A lone aspartate is the only acidic residue in a largely helical site on the target, a HEPN domain-containing protein from Methanobacteriaceae. The binder is a nanobody, numbered sequentially along its chain. Every structure and binding outcome here is computed, not measured.

Target sequence: MDEVTALFNKAKNKLKNSKVLYEHGGYGDSVTLSYYAMFLSAKTLLIKRKCKFGKTHQNLIKEFSRVYVHEDTFDYNIYKYLASTQYLREEVDYNPIDRIDERIAKQKINQAEKFIKESEKFI

Starting binder: QVQLQESGGGLVQAGGSLRLSCAVSGITVSTAYMYWYRQAPGKQRELVAIITTSGFTSYADSAKGRFTISRDNTKNTVYLQMDNLKPEDTAVYYCNADYGFDDYWGQGTQVTVSS

Predicted structure:
Amino acid sequence: MDEVTALFNKAKNKLKNSKVLYEHGGYGDSVTLSYYAMFLSAKTLLIKRKCKFGKTHQNLIKEFSRVYVHEDTFDYNIYKYLASTQYLREEVDYNPIDRIDERIAKQKINQAEKFIKESEKFI
Amino acid sequence: QVQLQESGGGLVQAGGSLRLSCAVSGITVSTAYMYWYRQAPGKQRELVAIITTSGFTSYADSAKGRFTISRDNTKNTVYLQMDNLKPEDTAVYYCNADYGFDDYWGQGTQVTVSS
Repeated sequence: MDEVTALFNKAKNKLKNSKVLYEHGGYGDSVTLSYYAMFLSAKTLLIKRKCKFGKTHQNLIKEFSRVYVHEDTFDYNIYKYLASTQYLREEVDYNPIDRIDERIAKQKINQAEKFIKESEKFI
Repeated sequence: QVQLQESGGGLVQAGGSLRLSCAVSGITVSTAYMYWYRQAPGKQRELVAIITTSGFTSYADSAKGRFTISRDNTKNTVYLQMDNLKPEDTAVYYCNADYGFDDYWGQGTQVTVSS
């Protein structure tokens, strides 16, 4: 199995685990894994095109936006699911009173599903 | 480099107890999502218990009230305390770590519950 296929399968596994946590009431953790599913999908696409990117999540997401959204046809609204979920996780870490409930966790699972499906167009 | 080693399985009478251990090397268990799964002969592997990085725990319906997952960060080990065991609990039990972007599995430990 080549690196691209292996990485993309890991992204799908993250989404699977996000759903497991959602079903068990771990809503905050579910959102975290939905984020990782989207992030790893974006990383896979950058690796497929042999793009160079920095080590931080922010630098990777910025490069993904440049290569796949600005310079290609990756749907901008679906890209925003990744960016908004990164922002949400940062807010949760900064303000632990946050309210990641079932509704938000389900929303992020749906967004991660759409992100992975959009990513498949470029695999 | 990352290794998960289960132990503590064996033969036990129905109603008895076992404590499974998952010794982890190569990563810090508190930074991973840790799971116990089990697989009985001819059946699909099924989730038993969850412990997350935040310490959230949850259990499959078949395990609730009888099994307890816990973590000892000083020993880098995850445990599954199994009480009031039933013949239906007979299976190979697997430890699983979801760490960063990677997924690691142990080799499994056999639990056999006799009636």

That aspartate, Asp29, meets the binder's CDR1 and CDR2 loops. CDR3 faces target Lys10, Lys14 and a hydrophobic patch of Tyr36, Phe39 and Leu40. Each candidate mutates the reference, the best binder so far, and is compared with it.

What do tyrosine 33 to phenylalanine, tyrosine 35 to phenylalanine and aspartate 98 to glutamate do to binding?

Prediction: Binding weakens. Without its hydroxyl, Phe33 loses the hydrogen bond to target Asp29, though it adds packing on Thr32. Phe35 still rests on target Asn17, and Glu98 keeps the salt bridge to Lys14 while also reaching Asn13. These modest shifts reveal no clear culprit.

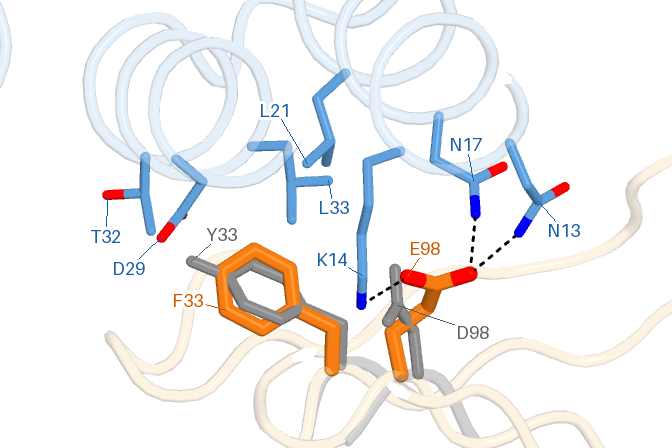
Tyrosine 33 to phenylalanine and aspartate 98 to glutamate near target Lys14 and Asp29, with old side chains gray, new ones orange and target residues blue. Throughout, dashed lines are the polar contacts of just the one model drawn; the description keeps to bonds found in a majority of the models.

Is combining tyrosine 35 to asparagine, phenylalanine 56 to glutamine and aspartate 98 to leucine a gain, a loss or neutral?

Prediction: A large loss, with no reliable pose. The original rings lie against target Asn17, Gly25 and Gly26, and leucine cannot replace the charge pairing with Lys14.

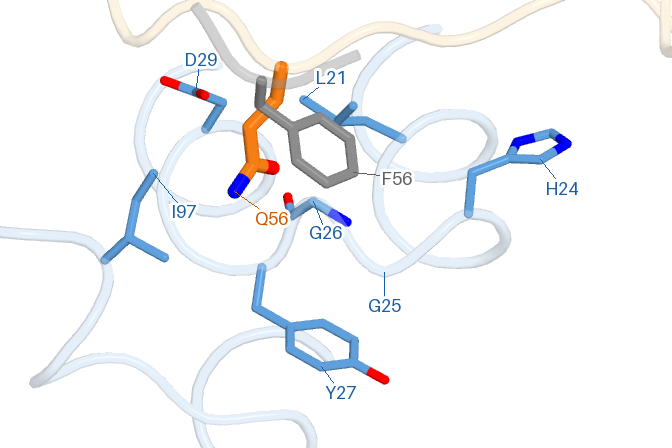
Phenylalanine 56 to glutamine near target Gly25 and Gly26.

May I ask whether tyrosine 33 to phenylalanine with serine 54 to arginine loosens the binder's hold?

Prediction: Yes, the hold is reduced. Phe33 gives up its bond to target Asp29 and its packing on Leu21. Arg54, in CDR2, reaches target Val92 instead of pairing with Asp29, while binder Leu47 and Ile50 leave target His24.

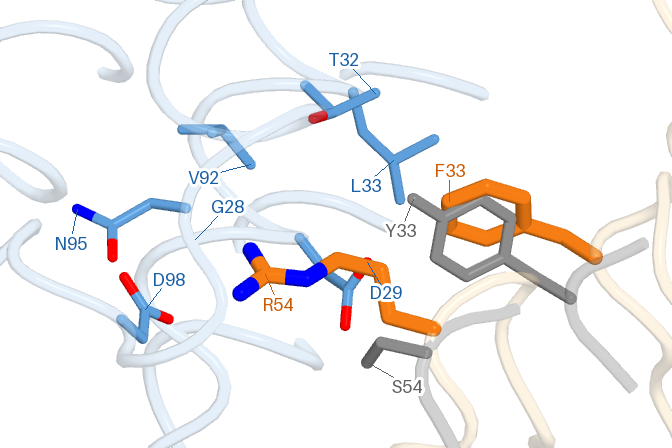
Tyrosine 33 to phenylalanine and serine 54 to arginine near target Asp29 and Val92.

Are threonine 53 to alanine, serine 54 to leucine and aspartate 103 to arginine an upgrade on the reference?

Prediction: No, a steep downgrade, without a dependable pose. The original residues only graze target Asp29 and Asn13, so lost contacts explain little. Arginine may be unwelcome near the target's lysines.

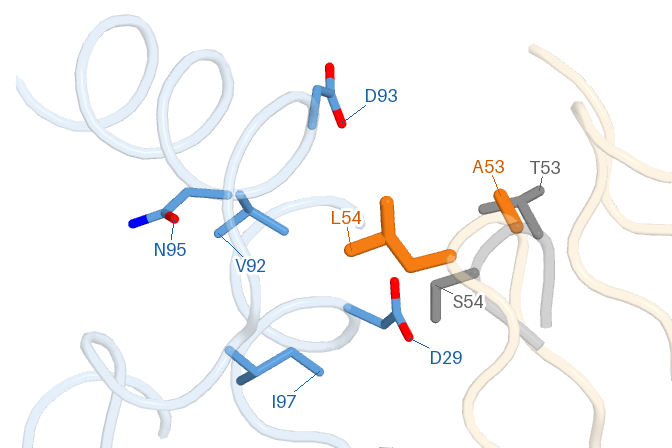
Threonine 53 to alanine and serine 54 to leucine near target Asp29 and Val92.

True or false: tyrosine 33 to serine, phenylalanine 56 to serine and serine 58 to valine strengthen binding?

Prediction: False; binding is much weaker. Neither new serine keeps a stable contact, probably being too short to replace the rings against target Leu21, Leu33 and the glycine loop. Val58 touches target His24 but loses serine's hydrogen bond.

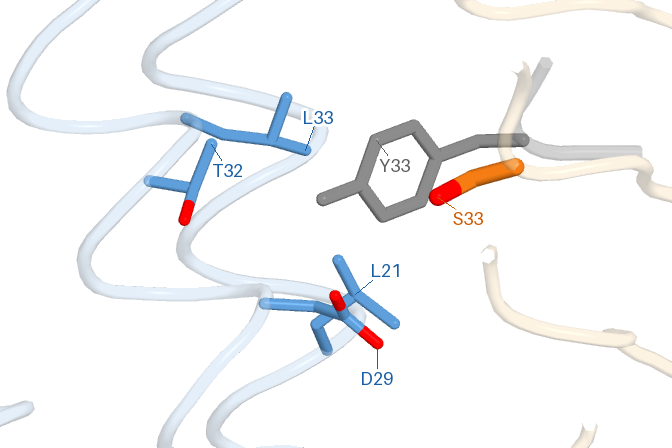
Tyrosine 33 to serine near target Leu21, Asp29 and Leu33.

How does binding respond to tyrosine 33 to leucine, serine 54 to tyrosine and aspartate 98 to tyrosine?

Prediction: It weakens greatly, and the pose is uncertain. The mutations remove both the hydroxyl bonded to target Asp29 and the charge paired with Lys14, plausibly stripping away polar anchors.

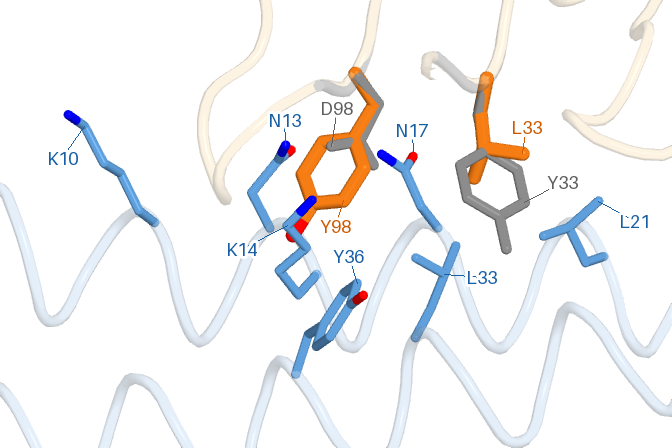
Tyrosine 33 to leucine and aspartate 98 to tyrosine, laid onto the reference pose near target Lys14 and Leu33.

Would you label phenylalanine 56 to leucine with aspartate 98 to leucine a gain, a loss or neutral?

Prediction: A heavy loss, with no trustworthy pose. Leucine offers target Gly25 and Gly26 no flat ring, and it can bond with neither Lys14 nor Asn17 as aspartate does.

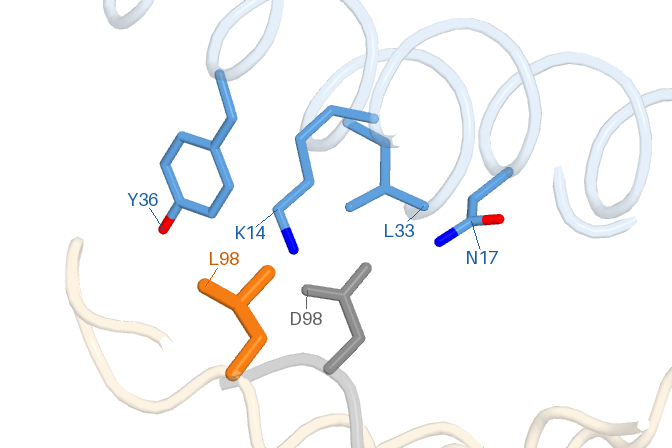
Aspartate 98 to leucine near target Lys14 and Asn17.

Do tyrosine 33 to tryptophan, tyrosine 35 to arginine and serine 54 to phenylalanine reduce the hold?

Prediction: Yes, severely, and no convincing pose emerges. Larger rings may crowd target Asp29, while arginine replaces the ring on Asn17 with a positive charge not far from Lys14.

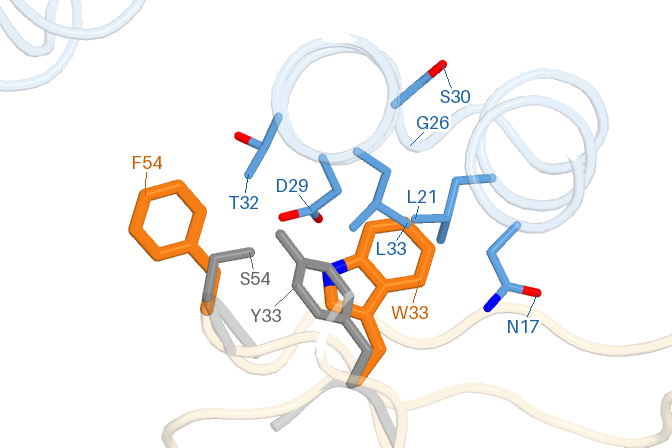
Tyrosine 33 to tryptophan and serine 54 to phenylalanine, laid onto the reference pose near target Asp29 and Leu33.

Is phenylalanine 56 to histidine with serine 58 to alanine an upgrade?

Prediction: Yes, it is. His56 keeps contact with target Gly26 but not Gly25. Ala58 trades the hydrogen bond to target His24 for packing across Val20, Leu21 and His24, a surface that suits a methyl group. The framework also shifts, with binder Tyr37 bonding to target Asn17 and binder Leu47 meeting Val20. Both mutations enter the reference, though their shares cannot be separated.

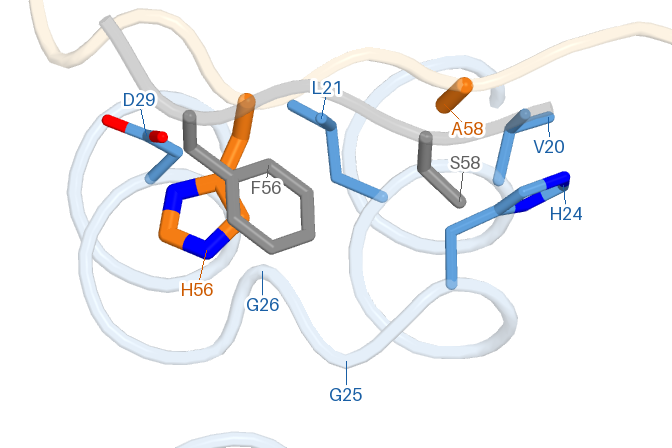
Phenylalanine 56 to histidine and serine 58 to alanine near target Val20, Leu21, His24 and Gly26.

True or false: threonine 52 to proline, alanine 58 to glycine and glycine 100 to serine improve binding?

Prediction: False; binding is essentially unchanged, so the reference stays. Pro52 still packs on target Leu21 and Asp29 but loses the hydrogen bond. Gly58 only brushes alanine's former partners, and Ser100 makes no lasting contact. New packing between binder Tyr59 and target His24 may compensate.

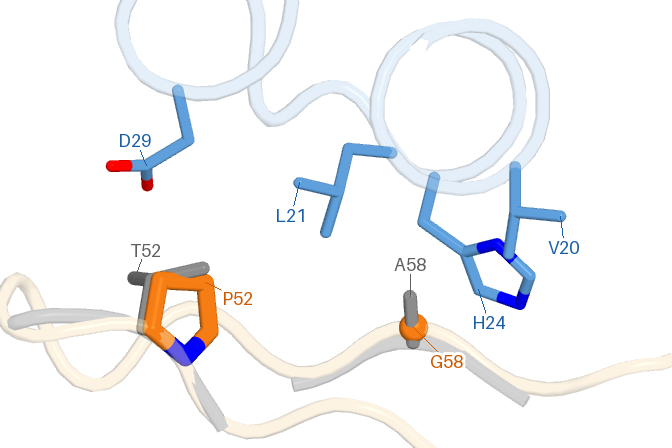
Threonine 52 to proline and alanine 58 to glycine near target Leu21, His24 and Asp29.

What follows from tyrosine 33 to lysine, isoleucine 50 to methionine and phenylalanine 101 to tyrosine?

Prediction: Binding becomes far weaker, with no settled pose. Lysine could pair with target Asp29 but sacrifices the ring on Thr32 and Leu33. Methionine reshapes the contact with target Val20 and Leu21, and tyrosine brings a hydroxyl to the hydrophobic patch.

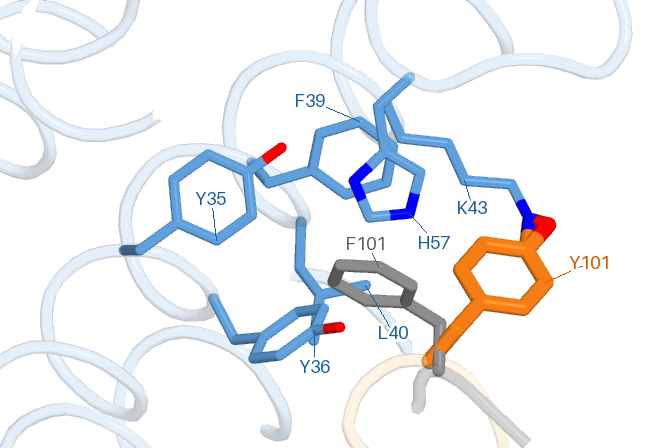
Phenylalanine 101 to tyrosine near target Tyr36, Phe39 and Leu40.

Gain, loss or neutral: aspartate 98 to leucine, phenylalanine 101 to tyrosine and aspartate 103 to phenylalanine?

Prediction: A large loss. Leu98 and Phe103 pack against target Lys14, but position 98's salt bridge is gone. Tyr101 leaves target Tyr36 and Leu40 for Lys43 and Lys55. The added packing apparently cannot offset these changes.

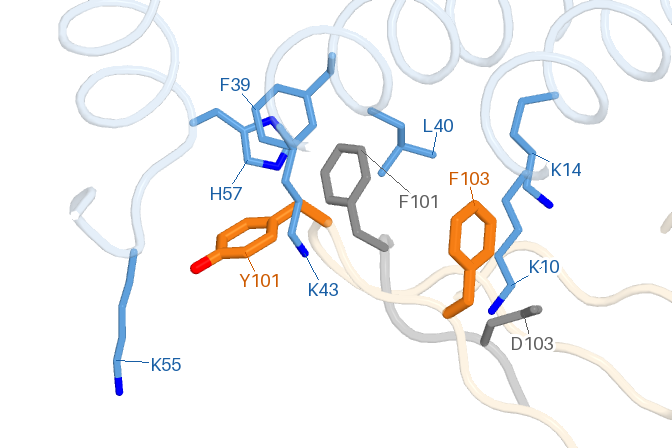
Phenylalanine 101 to tyrosine and aspartate 103 to phenylalanine near target Lys10, Phe39 and Lys55.

Might threonine 52 to isoleucine, alanine 58 to asparagine and glycine 100 to leucine weaken the hold?

Prediction: Yes, drastically, leaving the pose unresolved. All three add bulk, which may not fit beside target Asp29, Val20 and Lys14 respectively.

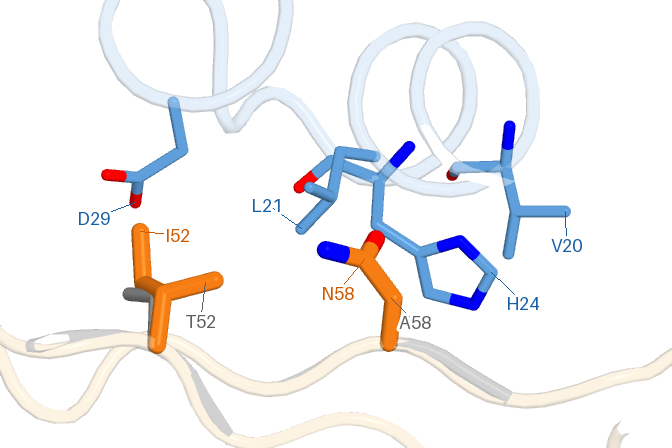
Threonine 52 to isoleucine and alanine 58 to asparagine, laid onto the reference pose near target Val20, His24 and Asp29.

Are tyrosine 33 to phenylalanine, aspartate 98 to glutamate and phenylalanine 101 to methionine an upgrade?

Prediction: Yes, and all three join the reference. Phe33 keeps its packing on target Asp29, Thr32 and Leu33 without the hydrogen bond. The longer Glu98 retains the Lys14 salt bridge and reaches target Tyr36, while binder Asp103 also pairs with Lys14. Flexible Met101 preserves phenylalanine's contacts in the hydrophobic patch. Phe33 and Glu98 also appear in the first, weaker candidate, so the surrounding residues seem to matter.

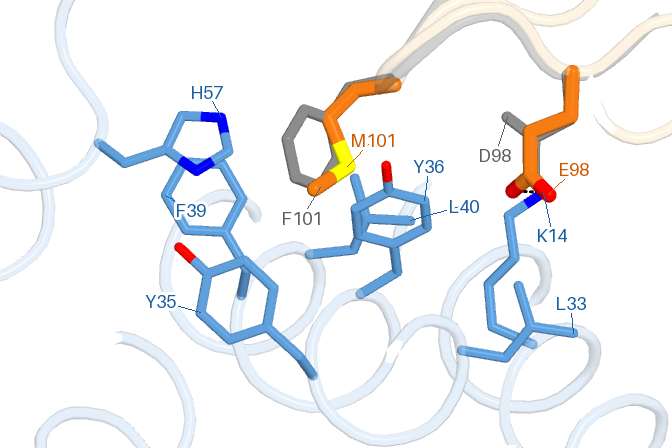
Aspartate 98 to glutamate and phenylalanine 101 to methionine near target Lys14, Tyr36 and Phe39.

True or false: tyrosine 35 to tryptophan with glutamate 98 to threonine strengthens binding?

Prediction: False; it gets much weaker. Short, uncharged Thr98 scarcely reaches target Lys14, forfeiting the salt bridge and the Tyr36 contact. Trp35 adds packing on target Leu33, but binder Tyr37, Ile50 and Ala58 lose contacts along the neighboring helix.

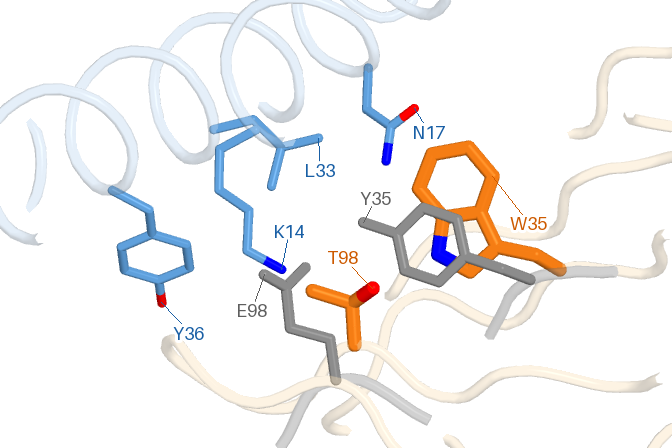
Tyrosine 35 to tryptophan and glutamate 98 to threonine near target Lys14, Asn17 and Leu33.

What is the effect of phenylalanine 33 to tyrosine, threonine 52 to isoleucine and serine 54 to aspartate?

Prediction: Binding falls sharply, with no credible pose. In the reference, Thr52 and Ser54 both hydrogen-bond to target Asp29. Isoleucine cannot do so, and aspartate probably repels it, which the restored tyrosine seems unable to offset.

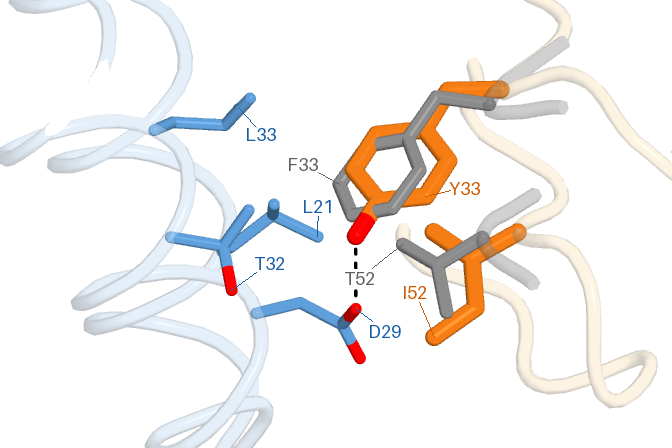
Phenylalanine 33 to tyrosine and threonine 52 to isoleucine near target Leu21 and Asp29.

The best design overall carries Phe33, His56, Ala58, Glu98 and Met101. Its modelled interface is confident, and it is predicted to bind far better than the starting binder.

Final binder: QVQLQESGGGLVQAGGSLRLSCAVSGITVSTAFMYWYRQAPGKQRELVAIITTSGHTAYADSAKGRFTISRDNTKNTVYLQMDNLKPEDTAVYYCNAEYGMDDYWGQGTQVTVSS

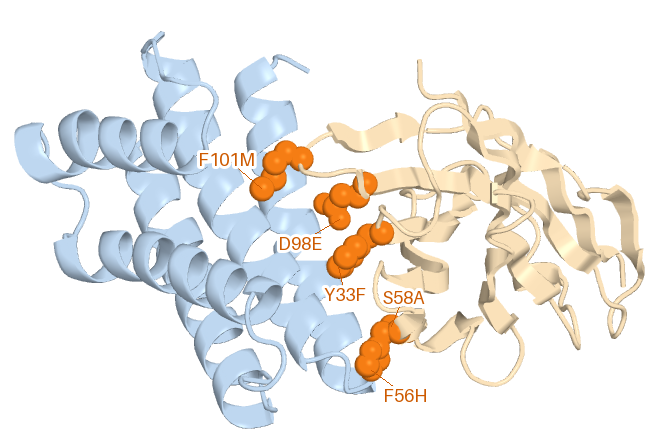
The final complex, with the target pale blue, the binder pale orange and side chains that differ from the start as orange spheres.

The predictions favor acids at binder positions 98 and 103, facing target Lys14 and Lys10, and methionine or phenylalanine at 101 against Tyr36, Phe39, Leu40 and His57. Around target Asp29, they favor phenylalanine or tyrosine at 33 and small hydroxyl side chains at 52 and 54, although proline at 52 is tolerated in one combination. Binder Ile50 and Ala58 cover target Val20 and Leu21, His56 meets Gly26, and binder Tyr35 and Tyr37 engage Asn17.

They discourage an uncharged residue at 98, tyrosine at 101, replacing Tyr35, removing the ring at 33 or 56, and bulk or charge at 52, 54 or 58. Because every candidate combines mutations, these are patterns across designs, and no single mutation is shown to be responsible.